# Minibinder variants against a bacterial GIY-YIG nuclease family protein

The target is a bacterial GIY-YIG nuclease family protein.

Target sequence: MTDMLYVARSRSLQDWGGEVGLTKHLYKVGLGVGTAKDIEQSLSAAQCAGRGDWSVIKCVEAEGLDEADALTRLAAKEALIDPRYYPQIKGERGIVKVKPANVENHFLVQNALAGEHQKAVRVIPLTIAAYLLRAAAG

Starting binder sequence: MERLRREFIRRLRREYNAEPVADVVPFLEEAETEEELRHTFRQASEEAEEEREEEERRTGRGPHN

Predicted complex (target, then binder):
Amino acid sequence: MTDMLYVARSRSLQDWGGEVGLTKHLYKVGLGVGTAKDIEQSLSAAQCAGRGDWSVIKCVEAEGLDEADALTRLAAKEALIDPRYYPQIKGERGIVKVKPANVENHFLVQNALAGEHQKAVRVIPLTIAAYLLRAAAG
Amino acid sequence: MERLRREFIRRLRREYNAEPVADVVPFLEEAETEEELRHTFRQASEEAEEEREEEERRTGRGPHN
């Protein structure tokens, strides 16, 4: 079993985010143990943020990574939801509001450095997750 | 694992429109384990299906029209 840095989403939490005027682009970033399947089952069984419908989008090996440090690095780029101001997330840490433009800029720069044709990268769960993992891991 | 990777990419291209699939193919190409590859394929498929459903809702051509 390996510690993994993961990005997960809950469709019901994202629906809540849209309904209250925050954003539908809500994702959870954290450290977990095992495969993506193990982690999403653990998040759902624990009812993280009061939700049972977590899906892990992407995860990578967390080589010596501290969760608090990773979230601090991420907070420099994206807004983390403060559970004290949003009781609906039931104290859950690591819920991030993702700005689509930051995702687009991340891949625009990455593609230019690789010398590839500059197509607009779509903001979808996989590209969002890749961006967040990069931002959190440093 | 290269045969499995090519099969997954082929299946996505057969099932969905080329433009949505092009955004996820690089993630399948970078997968380093069979577990990662299978999980990424699952996520890519769900995203493409969500996009198909959104497109159908916008155009009114869904299976429940």

Every structure and binding effect here is computed, not measured.

## 1. What does Thr40Gly do in the binder's third helix?

Prediction: The variant ranks far worse than the start, which remains the working design. Thr40 only grazes target Leu126, yet with glycine no reliable complex is modelled. Glycine's flexibility may destabilize the helix.

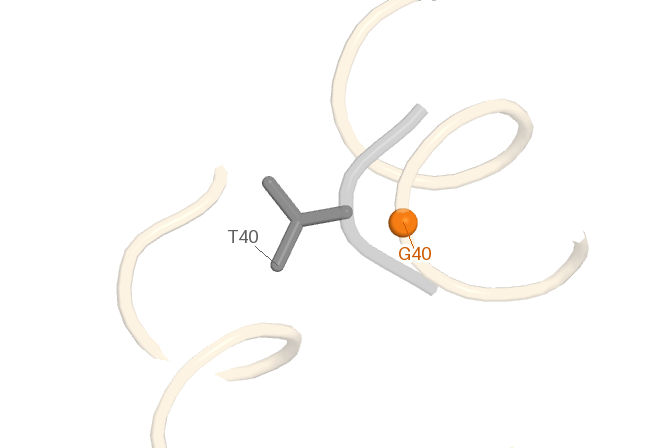
Thr40Gly is shown with the old side chain gray and the new residue orange; target residues, blue elsewhere, are too distant to draw. The close-ups each come from a single predicted structure, whose polar contacts are dashed; some don't hold up in repeat predictions, and the text doesn't count them.

## 2. How do Phe27Gln and Glu36Asp fare together?

Prediction: Predicted affinity falls sharply. Phe27, in the binder's second helix, rests against target Leu126, Thr127 and Ala130, while Glu36 just brushes target Lys58. The variant cannot be placed with confidence. Lost hydrophobic packing is a plausible cause, although the two substitutions are not separated here.

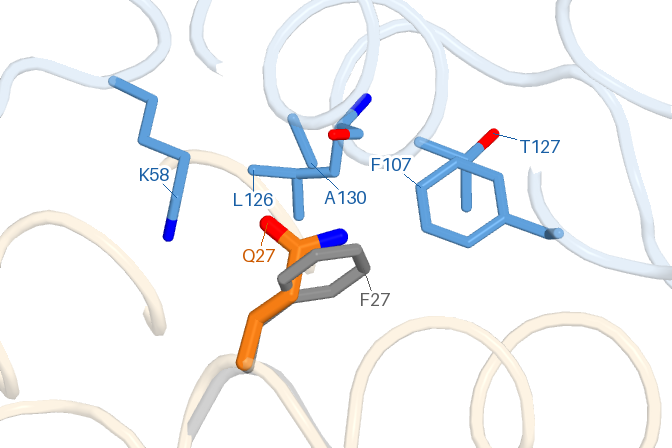
Phe27Gln is shown with target Lys58, Phe107, Leu126, Thr127 and Ala130.

## 3. What follows from Phe27Val?

Prediction: This is a poorer predicted binder than the working design. Valine keeps the position hydrophobic, but no dependable binding arrangement emerges. It is probably too small to cover target Leu126, Thr127 and Ala130 as the ring does.

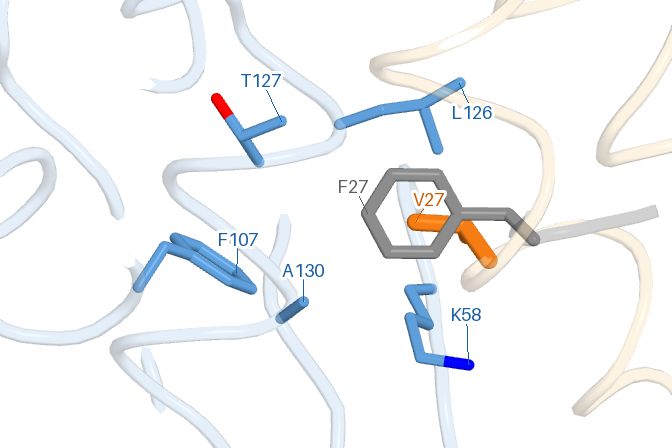
Phe27Val appears beside target Lys58, Phe107, Leu126, Thr127 and Ala130.

## 4. Where does Glu50Tyr rank?

Prediction: It ranks about level with the working design and is not kept. Glu50, in the third helix, forms salt bridges with target Arg9 and Arg11. Tyrosine gives these up but still lies against Arg11, which may compensate. Binder Gln43 also loses its hydrogen bond to target Ser55, and binder Glu47 its contacts with target Leu126.

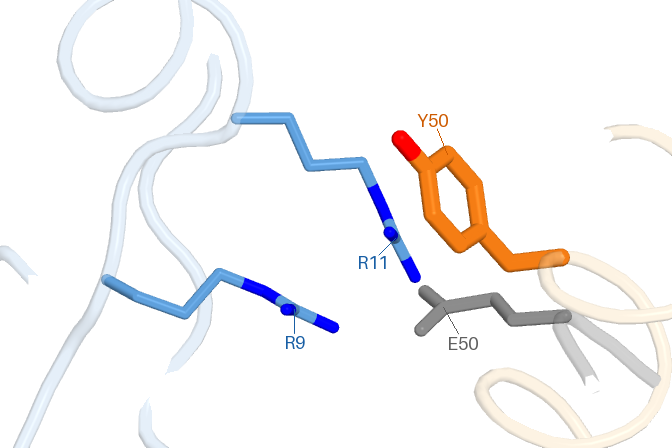
Glu50Tyr is drawn with target Arg9 and Arg11.

## 5. What happens with Asp23His and Glu51Met?

Prediction: Predicted affinity rises sharply, and both substitutions enter the working design. Each original residue forms a salt bridge with target Arg122. Now His23, in the second helix, packs against target Ala120 and Arg122, and Met51, in the third, against target Arg122 and Ile124. Binder Glu19 and Glu54 take over the salt bridges. The pair seems to add packing while leaving the arginine's charge balanced.

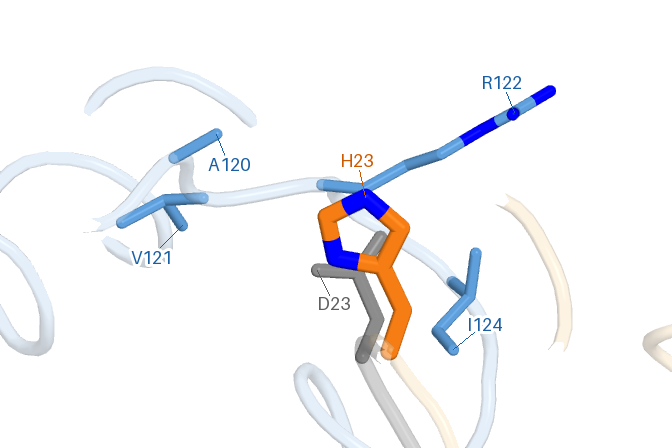
Asp23His is shown with target Ala120, Val121, Arg122 and Ile124.

## 6. What is the effect of Met51Gln?

Prediction: The variant is expected to be a much weaker binder. Glutamine still touches target Arg122 and hydrogen-bonds to it, but leaves target Ile124. Binder Glu54 loses its salt bridge, and binder Gln43 its packing with target Leu126. Since the two side chains are similar in length, methionine's nonpolar character probably matters.

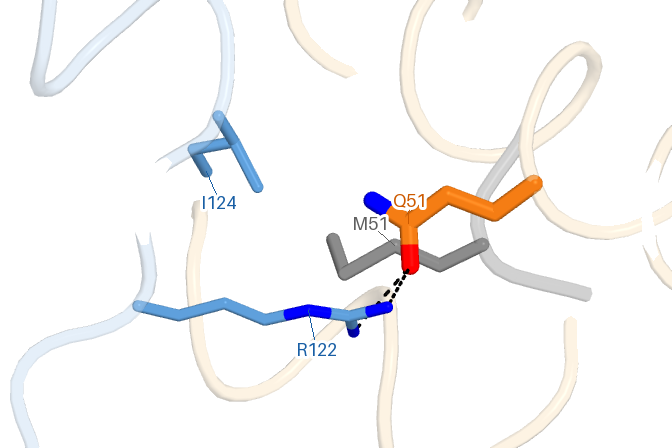
Met51Gln appears with target Arg122 and Ile124.

## 7. How does Val24Trp compare?

Prediction: It ranks far worse. Val24, in the second helix, sits against target Leu126, whereas tryptophan meets target Ile124 instead. Binder His23 gains contact with target Val121, but binder Glu54 loses its bridge to target Arg122. The large ring may not fit where valine does.

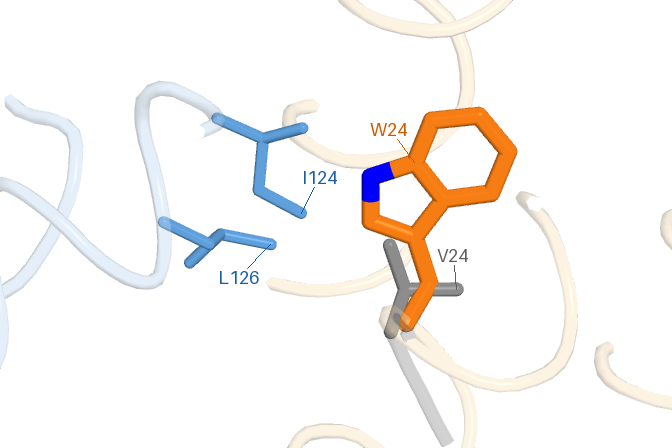
Val24Trp is drawn beside target Ile124 and Leu126.

## 8. What does Gln43Ile change?

Prediction: The variant is a better predicted binder and becomes the working design. Gln43, in the third helix, hydrogen-bonds to target Ser55 and the backbone of target Val56. Isoleucine gives up both bonds while keeping the packing against target Ile57 and Leu126. Those hydrophobic neighbours apparently favor a nonpolar partner, which is cheaper to bury than an amide.

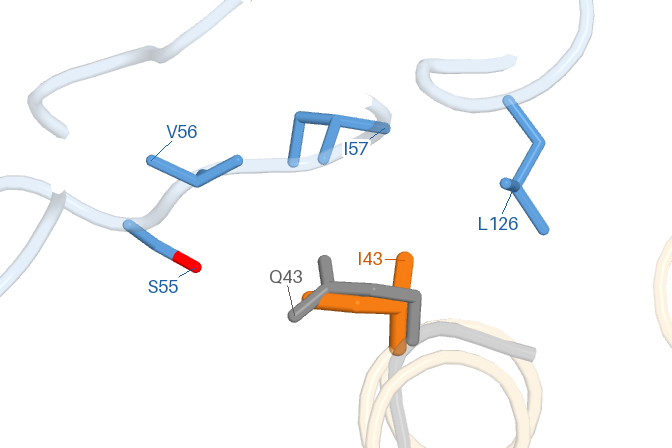
Gln43Ile is shown with target Ser55, Val56, Ile57 and Leu126.

## 9. What comes of pairing Glu19Tyr with Phe27Ile?

Prediction: The predicted effect is strongly negative. Binder position 19 trades its salt bridge with target Arg122 for contact with target Ile124. Ile27 touches target Lys58 and Leu126 but misses Thr127 and Ala130. Binder Pro20 and Thr40 gain packing, while binder Met51 and Glu54 lose their contacts. Either substitution could drive this rearrangement.

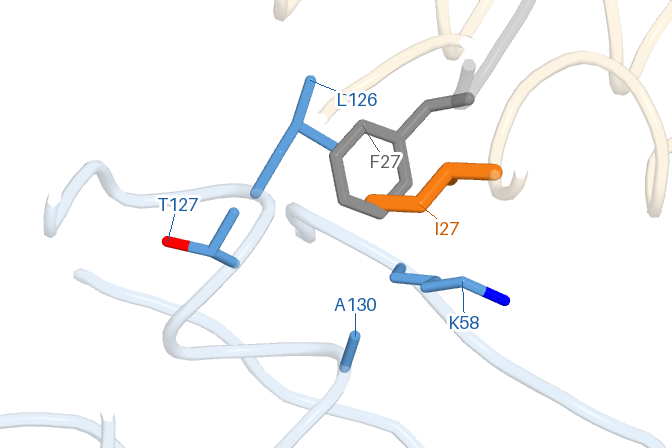
Phe27Ile appears with target Lys58, Leu126, Thr127 and Ala130.

## 10. How do Glu35Tyr and Arg42Lys rank?

Prediction: Together they rank far worse. In the third helix, Tyr35 still lies against target Thr35, but its hydrogen bond moves from that residue to the backbone of target Lys37. Arg42 forms a salt bridge with target Glu40, whereas lysine, despite its matching charge, merely skims target Ser55. Losing that bridge may contribute.

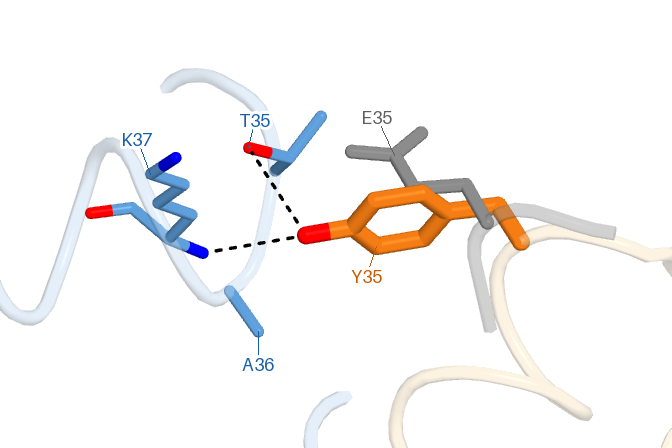
Glu35Tyr is drawn with target Thr35, Ala36 and Lys37.

## 11. What does Glu50Ile do?

Prediction: Predicted affinity falls steeply. The salt bridges to target Arg9 and Arg11 vanish and isoleucine finds no lasting contact, although binder Glu47 gains packing with target Ile124. Tyrosine is tolerated here, so the trouble may be leaving the arginines altogether, more than losing the charge.

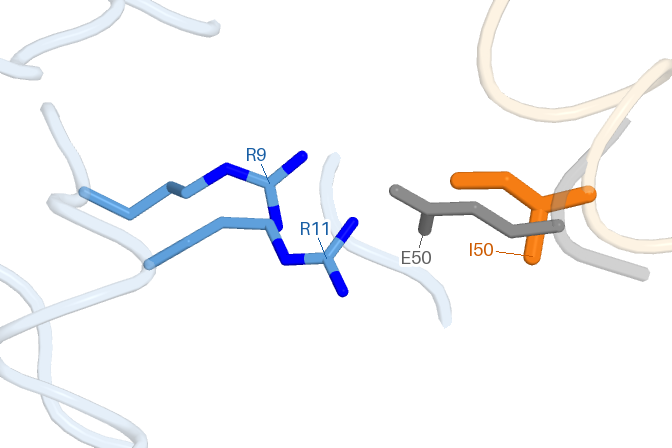
Glu50Ile is shown near target Arg9 and Arg11.

## 12. How does Glu47Arg fare?

Prediction: It is a far poorer predicted binder. Glu47, in the third helix, nestles against target Pro125 and Leu126 and hydrogen-bonds to the latter's backbone. With arginine, the binder's placement becomes uncertain. A longer, positive side chain that donates hydrogen bonds probably cannot replace this acceptor.

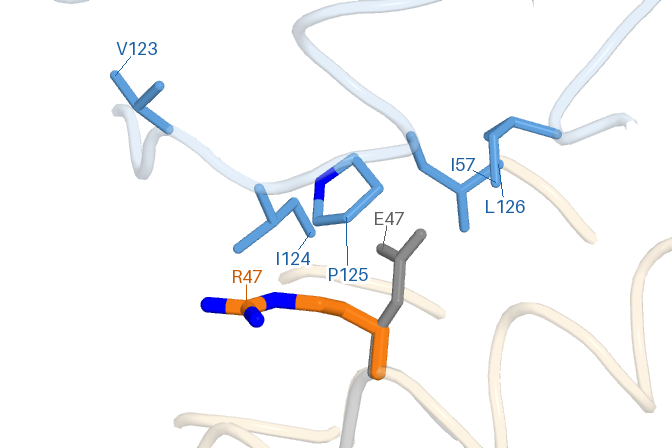
Glu47Arg is laid onto the earlier design's pose, with target Ile57, Val123, Ile124, Pro125 and Leu126.

## 13. What results from Arg42Asp with Ile43Leu?

Prediction: A much weaker binder is expected. Asp42 loses the salt bridge to target Glu40, which it may repel, and Leu43 keeps target Ile57 but not Leu126. Binder Glu46 picks up salt bridges to target Arg9 and Arg11 as binder Glu50 releases Arg9. Either substitution, or both, could account for the drop.

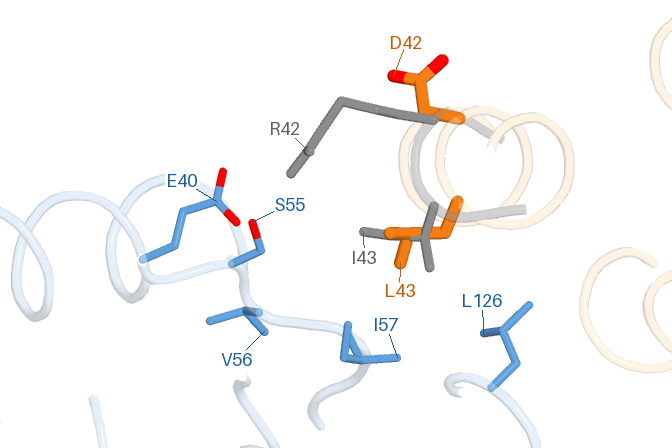
Arg42Asp and Ile43Leu appear with target Glu40, Ser55, Val56, Ile57 and Leu126.

## 14. What is the effect of Glu35Asn?

Prediction: Predicted affinity is essentially unchanged, and the working design keeps Glu35. Glutamate packs against and hydrogen-bonds to target Thr35, while asparagine hardly reaches it. That contact therefore seems to contribute little.

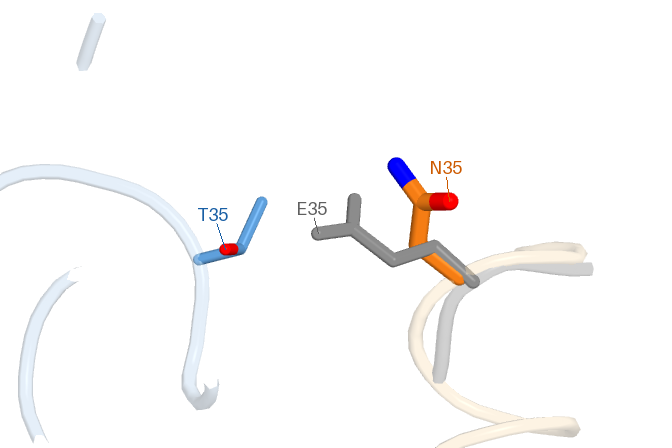
Glu35Asn is drawn beside target Thr35.

## 15. Where does Glu35Asp rank?

Prediction: It ranks about the same, so Glu35 again stays. Aspartate retains the charge but is shorter and only brushes target Thr35. Taken with asparagine, this suggests that neither charge nor reach is critical here.

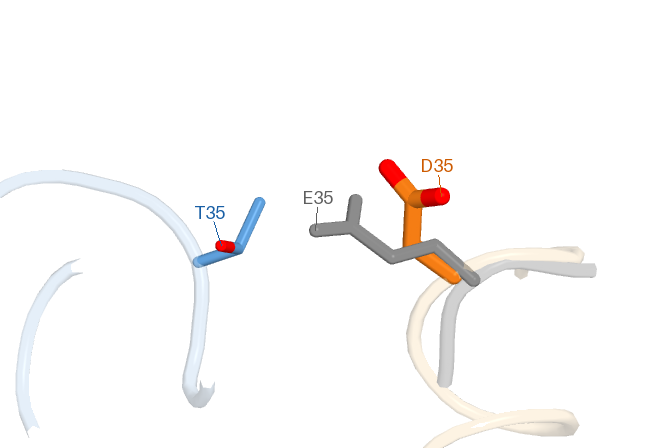
Glu35Asp is shown with target Thr35.

## 16. What happens when Ile43Leu accompanies Glu50Asp?

Prediction: The predicted effect is large and negative. Leu43 again touches target Ile57 without Leu126, and the shorter Asp50 bridges to target Arg11 without Arg9. Both substitutions preserve chemical class, so shape or reach probably matters, though their shares are unknown.

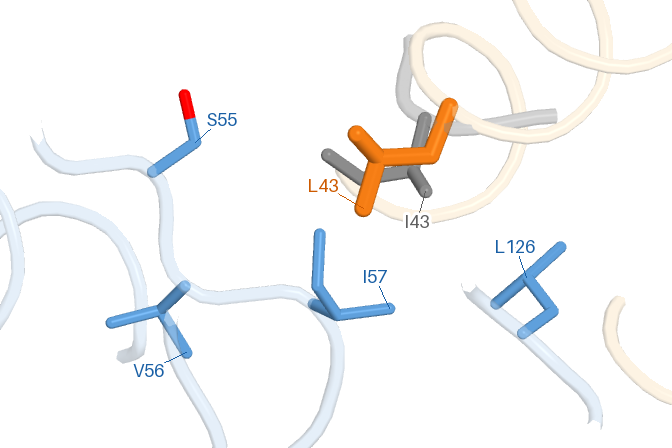
Ile43Leu appears with target Ser55, Val56, Ile57 and Leu126.

## 17. How does Met51Glu compare?

Prediction: Restoring the starting residue gives a far poorer predicted binder. Glutamate forms a salt bridge with target Arg122, but the packing against target Arg122 and Ile124 goes, as does binder Glu54's bridge. Because His23 is still present, this isolates a benefit of methionine, probably its hydrophobic contact.

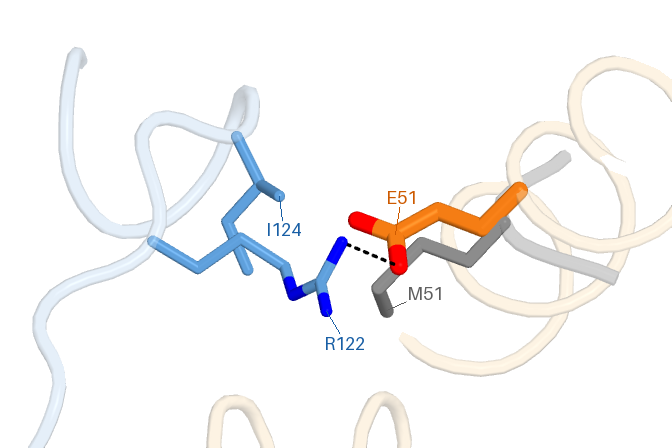
Met51Glu is drawn with target Arg122 and Ile124.

## 18. What do Glu19Asp and Glu35Leu do together?

Prediction: Predicted affinity falls greatly. Asp19 keeps the salt bridge to target Arg122, and Leu35 scarcely meets target Thr35. Binder His23 loses target Ala120, and binder Glu54 loses target Arg122. Position 35 tolerates other changes, so the shorter Asp19 may be disturbing this cluster, but a cost from leucine cannot be excluded.

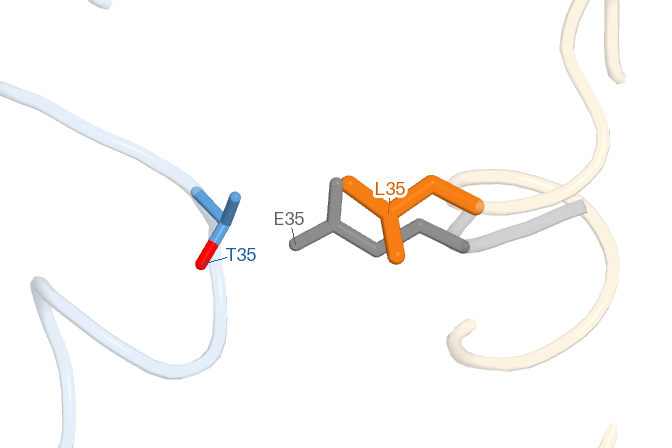
Glu35Leu is shown beside target Thr35.

## 19. What does Phe27Ile do alone?

Prediction: It ranks far worse, and the working design is unchanged. No trustworthy complex is modelled once isoleucine replaces the ring that spans target Leu126, Thr127 and Ala130. As with valine, hydrophobicity alone seems insufficient.

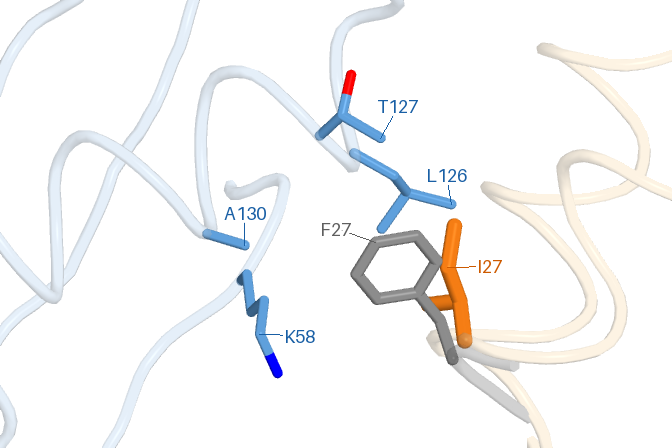
Phe27Ile is laid onto the earlier design's pose, with target Lys58, Leu126, Thr127 and Ala130.

## What the predictions favor

The best design carries Asp23His, Gln43Ile and Glu51Met. It ranks far better than the start, and its interface is modelled with confidence.

Final sequence: MERLRREFIRRLRREYNAEPVAHVVPFLEEAETEEELRHTFRIASEEAEEMREEEERRTGRGPHN

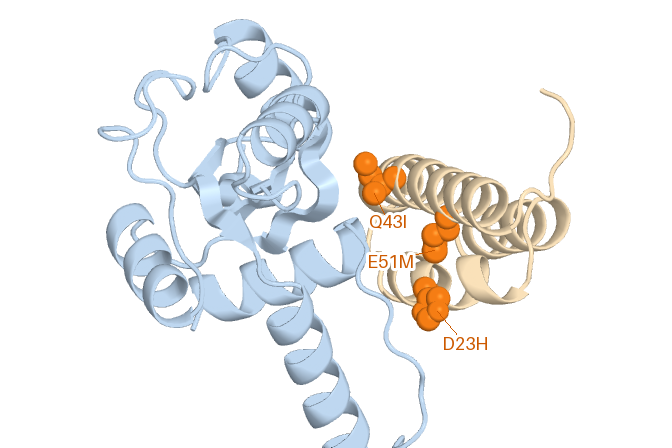
The final complex shows the target in pale blue and the binder in pale orange, with side chains that differ from the start as orange spheres.

The predictions favor closely fitted hydrophobic side chains around target Leu126: a compact valine at binder position 24, an aromatic phenylalanine at 27 and isoleucine at 43, with binder Glu47 bonding to the target backbone. Around target Arg122 and Ile124, they favor nonpolar Met51 on the binder, accompanied by His23 and by salt bridges from Glu19 and Glu54.

Binder position 50 does best with a side chain that engages target Arg11, either glutamate, which also reaches target Arg9, or tyrosine. Binder Arg42 opposite target Glu40 looks worth keeping, although it is never changed alone. Binder Glu30 and His39 also contact the target but are untested, and position 35 accepts asparagine or aspartate.

On the binder, the predictions disfavor glycine at 40, tryptophan at 24, smaller nonaromatic residues at 27, arginine at 47, isoleucine at 50 and polar replacements for Met51.